A surface that mixes charged and oily side chains sets a binder two tasks at once: to cover the nonpolar groups, and to avoid burying charges without partners. The target here, a response regulator from Cytophagales, has such a surface. Its acidic D20, E21, E22 and D23 lie near M25, L26 and M29, while L127, Y128 and F129 adjoin the charged E130 and K133.

Target sequence: METQFTNSESRPTVLLVDDDEEDRMLMRMALESMEMSVPVQEFESGEKLLSFLHQETNGSSTAALNSWIVILDKYMPGMSGFDTLQQIKENPLWQRIPIVLFVNTQNQGEMELCVDLGATVCISKPLYFEEIKELMRQVYQHWLAQTSATSAQNLPIQ

The starting binder is an 84-residue minibinder: MSKIEKLKRKVVKLYALALEAAKQLAERGEAYGEEAIEELKKTIDYESPNFEEEAKEIIKKFKEVVDKSGNENLKERFEKLLKQ

This is the structural model for those sequences.
């Protein structure tokens, strides 16, 4: 009846990292408004994101085949978004994870550090919900296309 | 940050709480929840020259939705944001 090719076509999971509950709520709602089901996990700190990554890439299995997109706020108490980004990029298992880091784009020092540390996208956090929806759509559809060679129904299984 | 920019940020966060409240009401099957979602979908004109006055009425509508949800956590978060 139903044929599944899901192992090679798993949809990316968005990892939302922001200590501000309302900003996370807006981003989650934006992802929920998309016309497809988007897996989302929320983290209130960089420390909790890193614990999740350790758990998901630890164990006897060498393949964490999850496709992740990290959306990361720079301004968090304790471990900053820059600190979190740096630790992700220094780990060979995680360094290819796409990371959108929200920084003050009018601050040249923040922009330079964001680029130097290897964020995939350095951008200002959108203020309004309609802008957040458009950003989430663009980010998710971009990386969904990169994890899929064709439509999901036609992708051959390796 | 200007006073108007601070107000815009506050309105956006209060909107998030109102939308969550409306969705919870709708998930419980309450017609008010569906009506509130439709009302909240209307675009807020953050660049209106009268935004400061319009925000008062917008916040009042948001508070009504949050209050009707019966969700004490959302109500407390709403009140804390409003006072900031």
């Amino acid at each position: 009846m139903e044929t599944q090719f899901t192992n090679s076509e798993s949809r990316p999971t968005v990892l939302l990292v922001d200590d501000d509950e309302e900003d996370r709520m807006l981003m989650r709602m934006a992802l929920e408004s998309m016309e497809m089901s988007v897996p989302v996990q929320e983290f209130e700190s960089g420390e909790k994101l890193l614990s999740f990554l350790h758990q998901e890439t630890n164990g006897s299995s060498t393949a964490a085949l999850n496709s992740w997109i990290v959306i990361l706020d720079k301004y968090m108490p304790g471990m900053s978004g820059f600190d979190t980004l740096q630790q992700i990029k220094e780990n060979p298992l995680w360094q290819r994870i796409p990371i959108v880091l929200f920084v003050n784009t009018q601050n040249q020092g923040e922009m330079e550090l964001c680029v130097d540390l290897g964020a995939t996208v350095c951008i200002s956090k959108p203020l309004y919900f309609e802008e957040i929806k458009e950003l989430m759509r663009q980010v998710y559809q971009h990386w969904l296309a990169q994890t899929s060679a064709t439509s999901a129904q036609n992708l051959p299984i390796q | 940050m200007s006073k108007i920019e601070k107000l815009k940020r506050k309105v956006v966060k209060l909107y998030a709480l109102a939308l969550e409240a409306a969705k919870q009401l709708a998930e419980r099957g309450e017609a008010y929840g569906e009506e509130a979602i439709e009302e909240l979908k209307k675009t807020i004109d953050y660049e209106s020259p009268n935004f400061e006055e319009e925000a008062k009425e917008i916040i009042k509508k948001f508070k009504e939705v949050v209050d009707k949800s019966g969700n004490e956590n959302l109500k407390e978060r709403f009140e804390k944001l409003l006072k900031q």

All structures and effects on binding described here are computed predictions, not measurements. The binder meets the target mainly through helix 1, with help from helix 4 and a loop bearing Y46 and E47. Each round makes several substitutions in the reference, the best design so far. Substituted residues always belong to the binder, and the partners they contact belong to the target.

Round 1 tests K8H/E47M/R77A. The binder's K8 grazes the target's L127 and Y128, E47 hydrogen bonds to Y128, and R77 forms salt bridges with E21 and E22. Compared with the reference, these substitutions produce much looser predicted binding. No reliable bound arrangement emerges. Methionine and alanine cannot reproduce the polar contacts they replace, which may contribute.

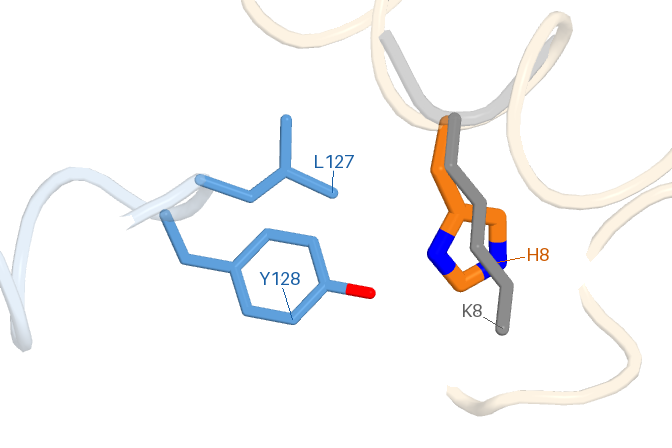
K8H overlaid on the reference pose near L127 and Y128, with the old side chain gray, the new one orange and target residues blue. Dashes in these pictures mark polar contacts in a single prediction; the text counts only contacts that most of the models share.

Round 2 makes R9Y/K13R/E20F in helix 1. R9 rests on the target's L127, K13 pairs with D20, and E20 pairs with R28 while lying against M29. This form is predicted to grip the target far less tightly, and its placement is uncertain. K13R keeps its charge, so the aromatic replacements are plausible suspects, but neither is tested alone.

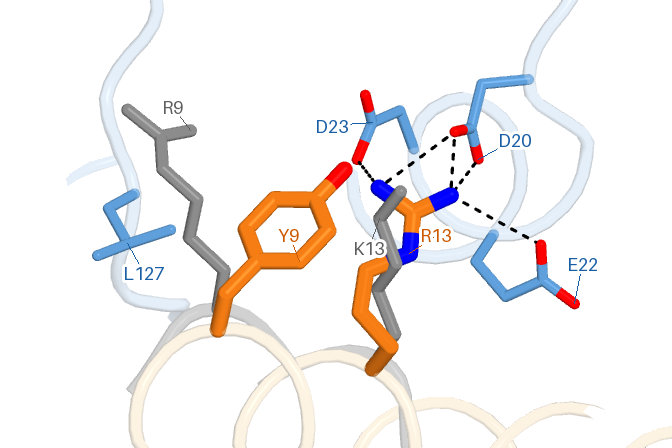
K13R and R9Y with the target's D20, E22, D23 and L127.

In round 3, K13E/L19W/E47P replaces the lysine paired with the target's D20, a leucine lying on M29 and F129, and the glutamate bonded to Y128. The variant is expected to be much less able to bind, and has no dependable pose. A glutamate at position 13 would face an acidic cluster, making repulsion one likely cause.

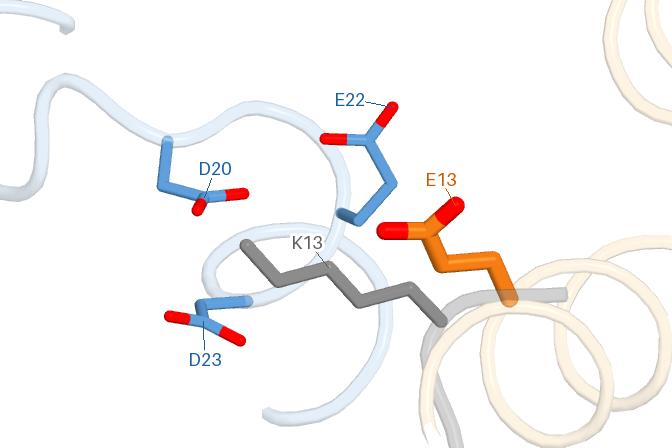
K13E beside the target's D20, E22 and D23.

Round 4 introduces K8E/Y15H/L17Y. K8 lies at the edge of the target's L127 and Y128, Y15 sits on F129, and L17 contacts E22 and M25. Predicted binding trails that of the reference by a wide margin. E8 gains a hydrogen bond to Y128 and Y17 gains one to E22, but H15 scarcely reaches F129. The binder also loses E47's bond to Y128 and R77's salt bridge with E22. The new bonds may merely displace existing ones while aromatic packing is given up.

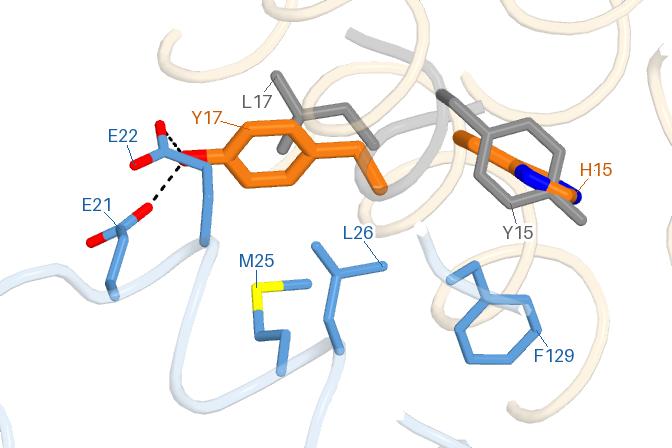
L17Y and Y15H with the target's E22, M25, L26 and F129.

Round 5 tests R9Y/Y15V/A16L, at residues resting on the target's L127, F129 and L26, respectively. The set produces far looser predicted binding, with no convincing complex. Valine may be too short to replace the tyrosine ring, and leucine too large for the space alanine occupies.

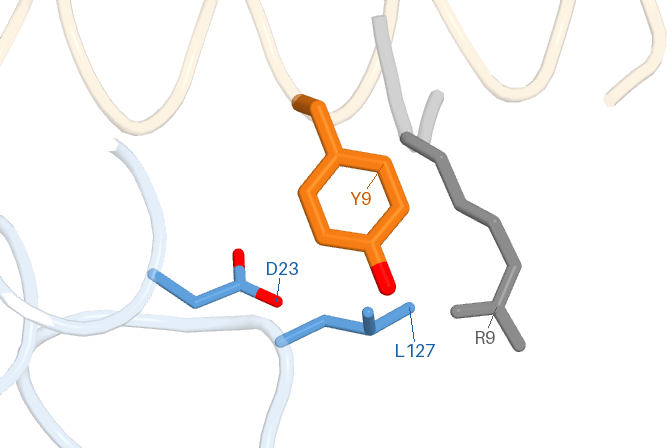
R9Y near the target's D23 and L127.

Round 6 makes L17R/K23E/R77Y. L17 lies against the target's E22 and M25, K23 brushes M29 and E32, and R77 pairs with E21 and E22. This form grips much less tightly in the prediction. R17 takes over the salt bridges to E21 and E22, while Y77 finds no lasting partner. E23 brings a negative charge close to the target's E32, and the binder's E20 loses both R28 and M29. Relocated salt bridges apparently do not offset these costs.

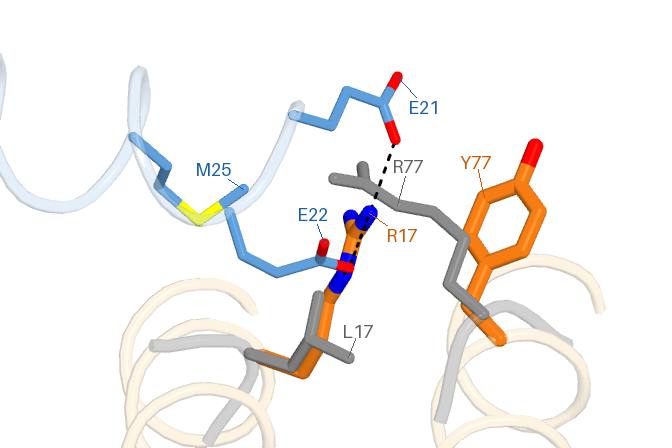
L17R and R77Y with the target's E21, E22 and M25.

In round 7, K13E/L19F/E20K reverses the charges that pair with the target's D20 and R28, and enlarges the residue over M29 and F129. The variant is predicted to be far less able to bind, and cannot be placed with confidence. Both reversals would turn attraction into repulsion, which could conceal any effect of the phenylalanine.

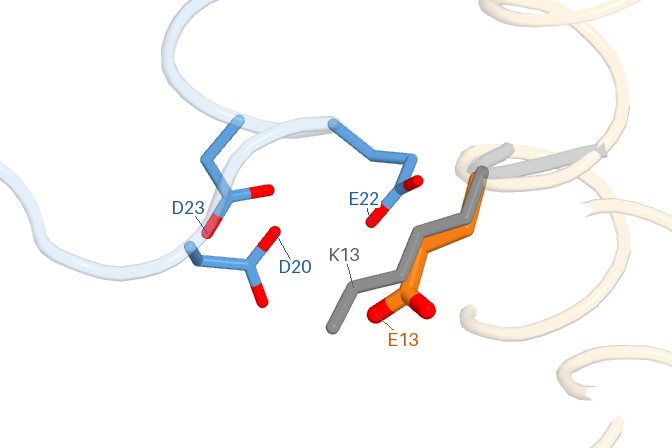
K13E overlaid on the reference pose near the target's D20, E22 and D23.

Round 8 introduces E20L/Y46W/R77W. E20 pairs with the target's R28, Y46 rests on Y128, and R77 pairs with E21 and E22. Modelled binding falls far behind that of the reference, and no clear pose is found. Giving up salt bridges while adding bulky indole rings is a plausible explanation.

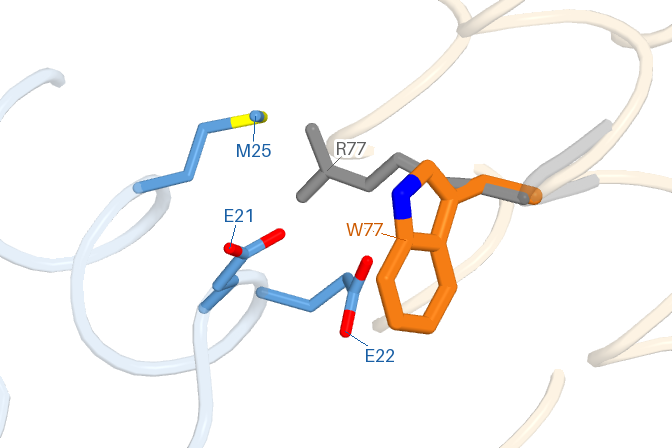
R77W overlaid on the reference pose near the target's E21, E22 and M25.

Round 9 tests K13L/L19E/R77K. K13 pairs with the target's D20 and touches E22, L19 covers M29 and F129, and R77 pairs with E21 and E22. Compared with the reference, the set produces tighter predicted binding, and all three substitutions are carried forward in a new reference.

The binder shifts on the target. L13 now nestles against E22, M25 and L26, and E19 forms a salt bridge with K133, although it lies near the like charge of E130. K77 likewise sits near the target's R28. Among unchanged binder residues, R9 leaves L127 to pair with D20 and E22, Y15 gains a hydrogen bond to E130, A16 leaves L26, and E20 parts from R28. The likely benefit is a better division of labor, with leucine covering nonpolar surface and arginine meeting the acids, though no single substitution can be credited.

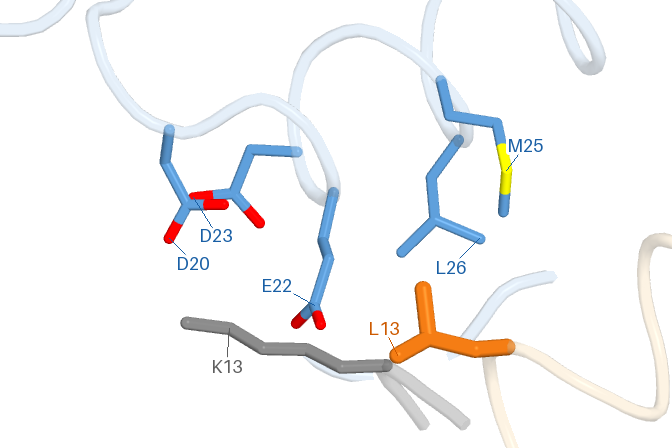
K13L with the target's D20, E22, D23, M25 and L26.

Round 10 makes L13P/Y15W/E20L. L13 contacts the target's E22, M25 and L26, Y15 lies on F129 and hydrogen bonds to E130, and E20 touches M29. This form is expected to grip far less tightly, and its position is unresolved. Proline probably disturbs helix 1, and tryptophan lacks the tyrosine's hydroxyl.

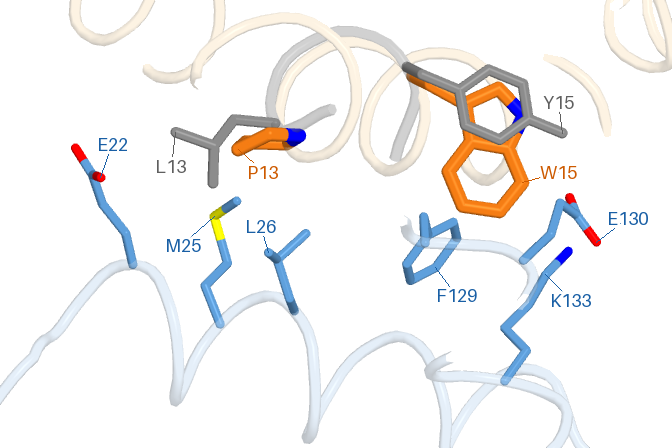
Y15W and L13P overlaid on the reference pose near the target's E22, L26, F129 and E130.

In round 11, K8R/L13Y/E20Y alters a marginal contact with the target's Y128, the leucine on E22, M25 and L26, and the glutamate on M29. The variant is predicted to be less able to bind. All three keep their partners, and Y13 adds a hydrogen bond to D23. The binder's L81 and Q84 also engage M25 and E22. However, R9 loses its salt bridge with E22 and Y15 loses its packing against E130, so the larger rings may gain contacts at the expense of more useful ones.

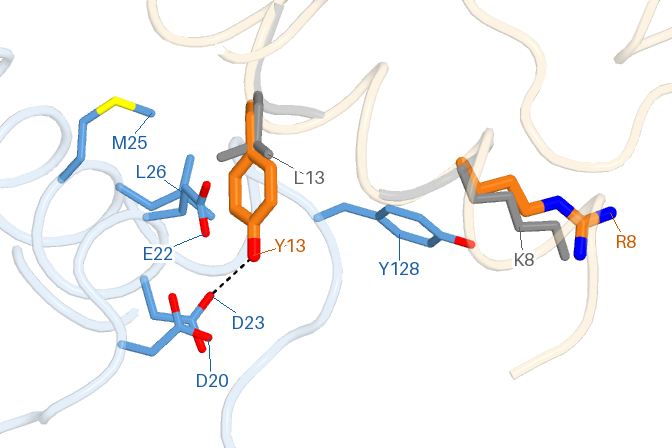
L13Y and K8R with the target's E22, D23, M25, L26 and Y128.

Round 12 introduces E19G/E20L/Q84V. E19 pairs with the target's K133, E20 touches M29, and the terminal Q84 grazes E22. Predicted binding trails that of the reference. G19 and V84 hold no persistent contacts, L20 only brushes E32, and the binder's L17 leaves M25. Its K23 reaches S33 and its K41 pairs with E130, but these gains seem insufficient. Glycine leaves position 19 empty and may also destabilize the helix.

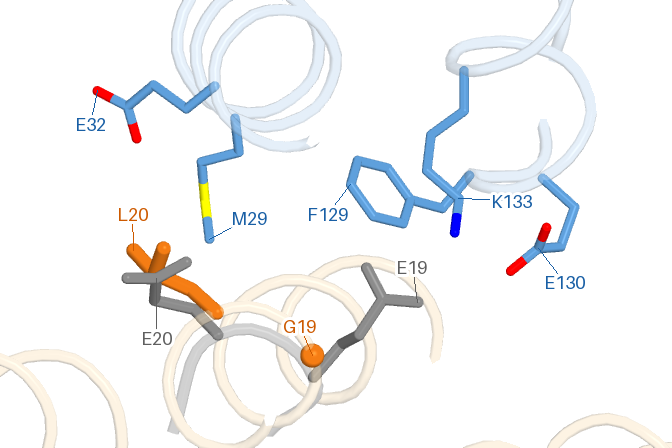
E19G and E20L with the target's M29, E32, E130 and K133.

Round 13 tests V12G/A16F/Y46M. V12 sits against the target's L26, Y128 and F129, A16 against M29 and F129, and Y46 against Y128. The set produces much looser predicted binding and no trustworthy pose. Opening a cavity at position 12 while crowding position 16 could spoil the fit at the nonpolar center.

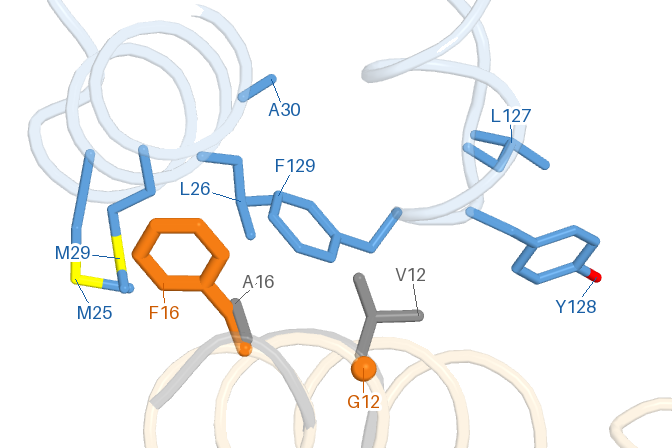
A16F and V12G overlaid on the reference pose near the target's L26, M29, Y128 and F129.

Round 14 makes E19F/E20A/L81F. E19 pairs with the target's K133 close to E130, E20 touches M29, and L81 only just reaches E22 and M25. This form is predicted to grip the target more tightly, and becomes the reference with all three substitutions.

F19 lies against the target's S33, F129 and K133, F81 settles onto E22 and M25, and A20 has little contact with M29. The binder's K23 gains S33, L13 and L17 release M25, and K77 is no longer close to R28. The rings probably cover more surface, including the aliphatic parts of charged side chains, while like-charge encounters are relieved. Phenylalanine also occupied position 19 in round 7, alongside two charge reversals, a reminder that a residue cannot be judged apart from its companions.

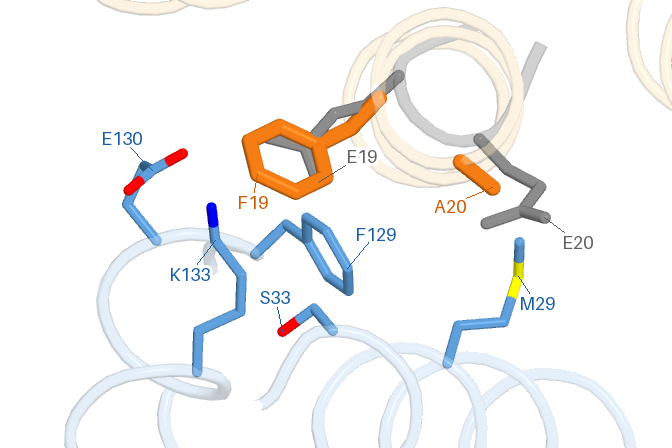
E19F and E20A with the target's M29, S33, F129, E130 and K133.

In round 15, K23Y/Y46I/F81H changes the residues resting on the target's S33, on Y128, and on E22 and M25, respectively. The variant is expected to be much less able to bind, with no well-defined complex. Isoleucine gives up a flat ring and histidine is more polar than phenylalanine, but no contacts are available to single out a cause.

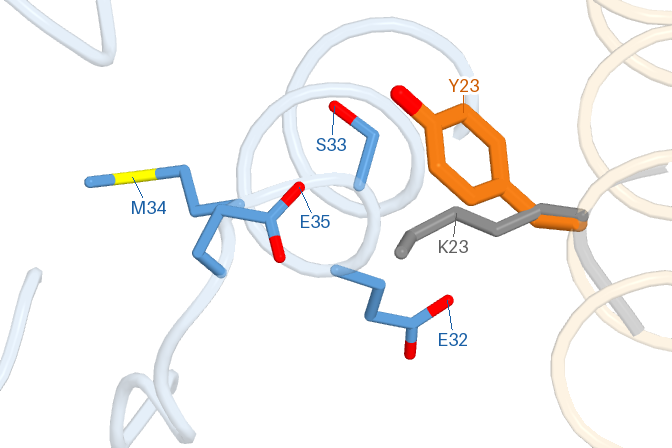
K23Y overlaid on the reference pose near the target's E32, S33, M34 and E35.

Round 16 introduces V12L/Y46K/Q84S. V12 contacts the target's L26 and Y128, Y46 also rests on Y128, and Q84 now hydrogen bonds to E22. Computed binding lags far behind that of the reference. The binder moves, leaving L12 on F129, K46 without a stable partner and S84 scarcely touching E22. R9 loses D20, and Y15 trades F129 and its bond to E130 for M29. Despite new contacts from the binder's E5 and L17, a larger residue at position 12 and the missing ring at 46 may push helix 1 out of register.

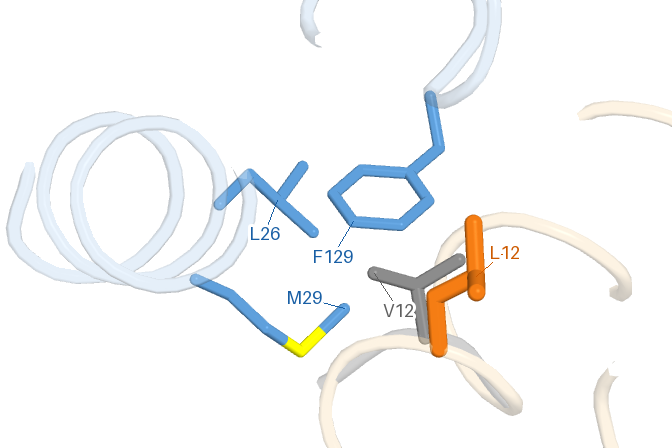
V12L with the target's L26, M29 and F129, the old binder overlaid on the new pose.

Round 17 tests Y15L/A16S/L74G. Y15 engages the target's F129 and E130, A16 touches F129, and L74 grazes M29. The set produces far looser predicted binding, and the binder finds no definite seat. Leucine cannot hydrogen bond to E130, serine puts a hydroxyl against nonpolar surface, and glycine may weaken helix 4.

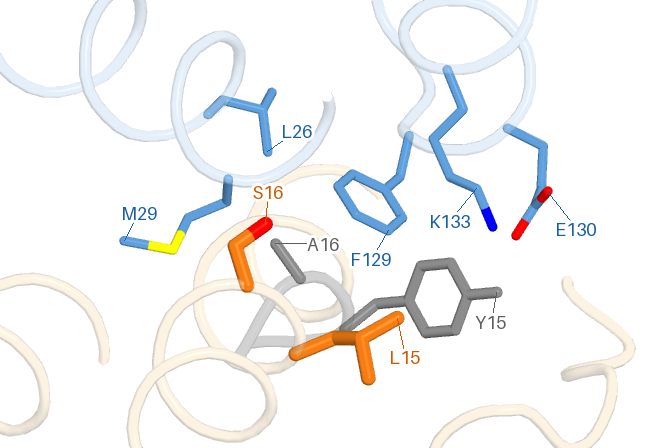
A16S and Y15L overlaid on the reference pose near the target's M29, F129 and E130.

Round 18 makes R9V/Y15H/F19Q. R9 forms salt bridges with the target's D20, E22 and D23, Y15 engages F129 and E130, and F19 covers S33, F129 and K133. This form is predicted to grip much less tightly, and no reliable pose remains. Removing the charge partner for the acidic cluster, together with both large rings beside F129, probably weakens each side of the interface.

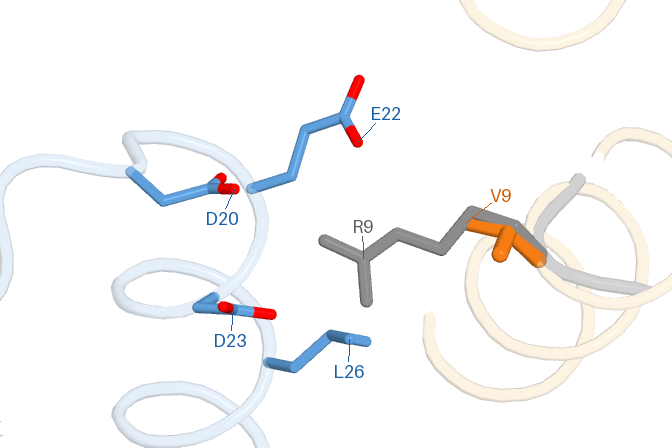
R9V overlaid on the reference pose near the target's D20, E22, D23 and L26.

The best design is therefore the reference from round 14, which differs from the start by K13L/L19F/E20A/R77K/L81F. It is predicted to bind far better than the starting binder, and its interface is modelled with confidence.

Final sequence: MSKIEKLKRKVVLLYALAFAAAKQLAERGEAYGEEAIEELKKTIDYESPNFEEEAKEIIKKFKEVVDKSGNENLKEKFEKFLKQ

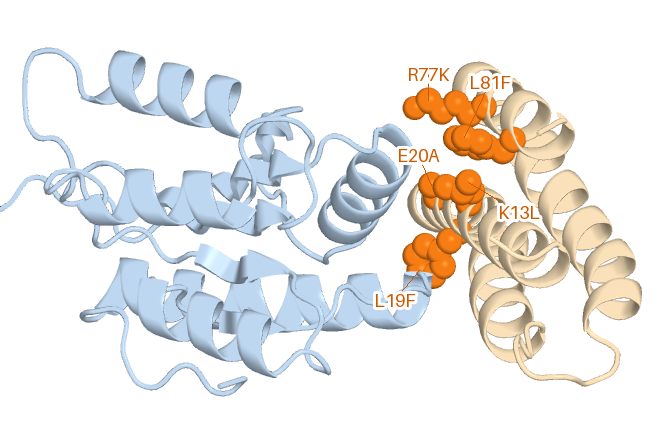
The final complex, with the target pale blue, the binder pale orange and side chains that differ from the start as orange spheres.

The predictions favor a binder that meets the target's acidic D20, E22 and D23 with a positive side chain, here R9, and covers the adjacent surface with closely sized nonpolar ones. On helix 1, these are valine at 12 against L26 and Y128, leucine at 13 against E22 and L26, alanine at 16 against F129, and leucine at 17 against M29. Aromatic residues are favored around this center: tyrosine at 15 for F129 and a hydrogen bond to E130, phenylalanine at 19 for S33, F129 and K133, tyrosine at 46 for Y128, and phenylalanine at 81 for E22 and M25. Alanine suffices at position 20, while the binder's K23 and Q84 add peripheral contacts with S33 and E22.

The predictions disfavor acidic residues facing the target's acids, as at binder positions 13 and 23, proline or glycine within the contacting helices, and added bulk at 12, 16 or 20. Every variant that replaces R9, Y15 or Y46 also fares far worse in the models. Because the substitutions always come in groups, these preferences are inferences, best supported where the same pattern recurs.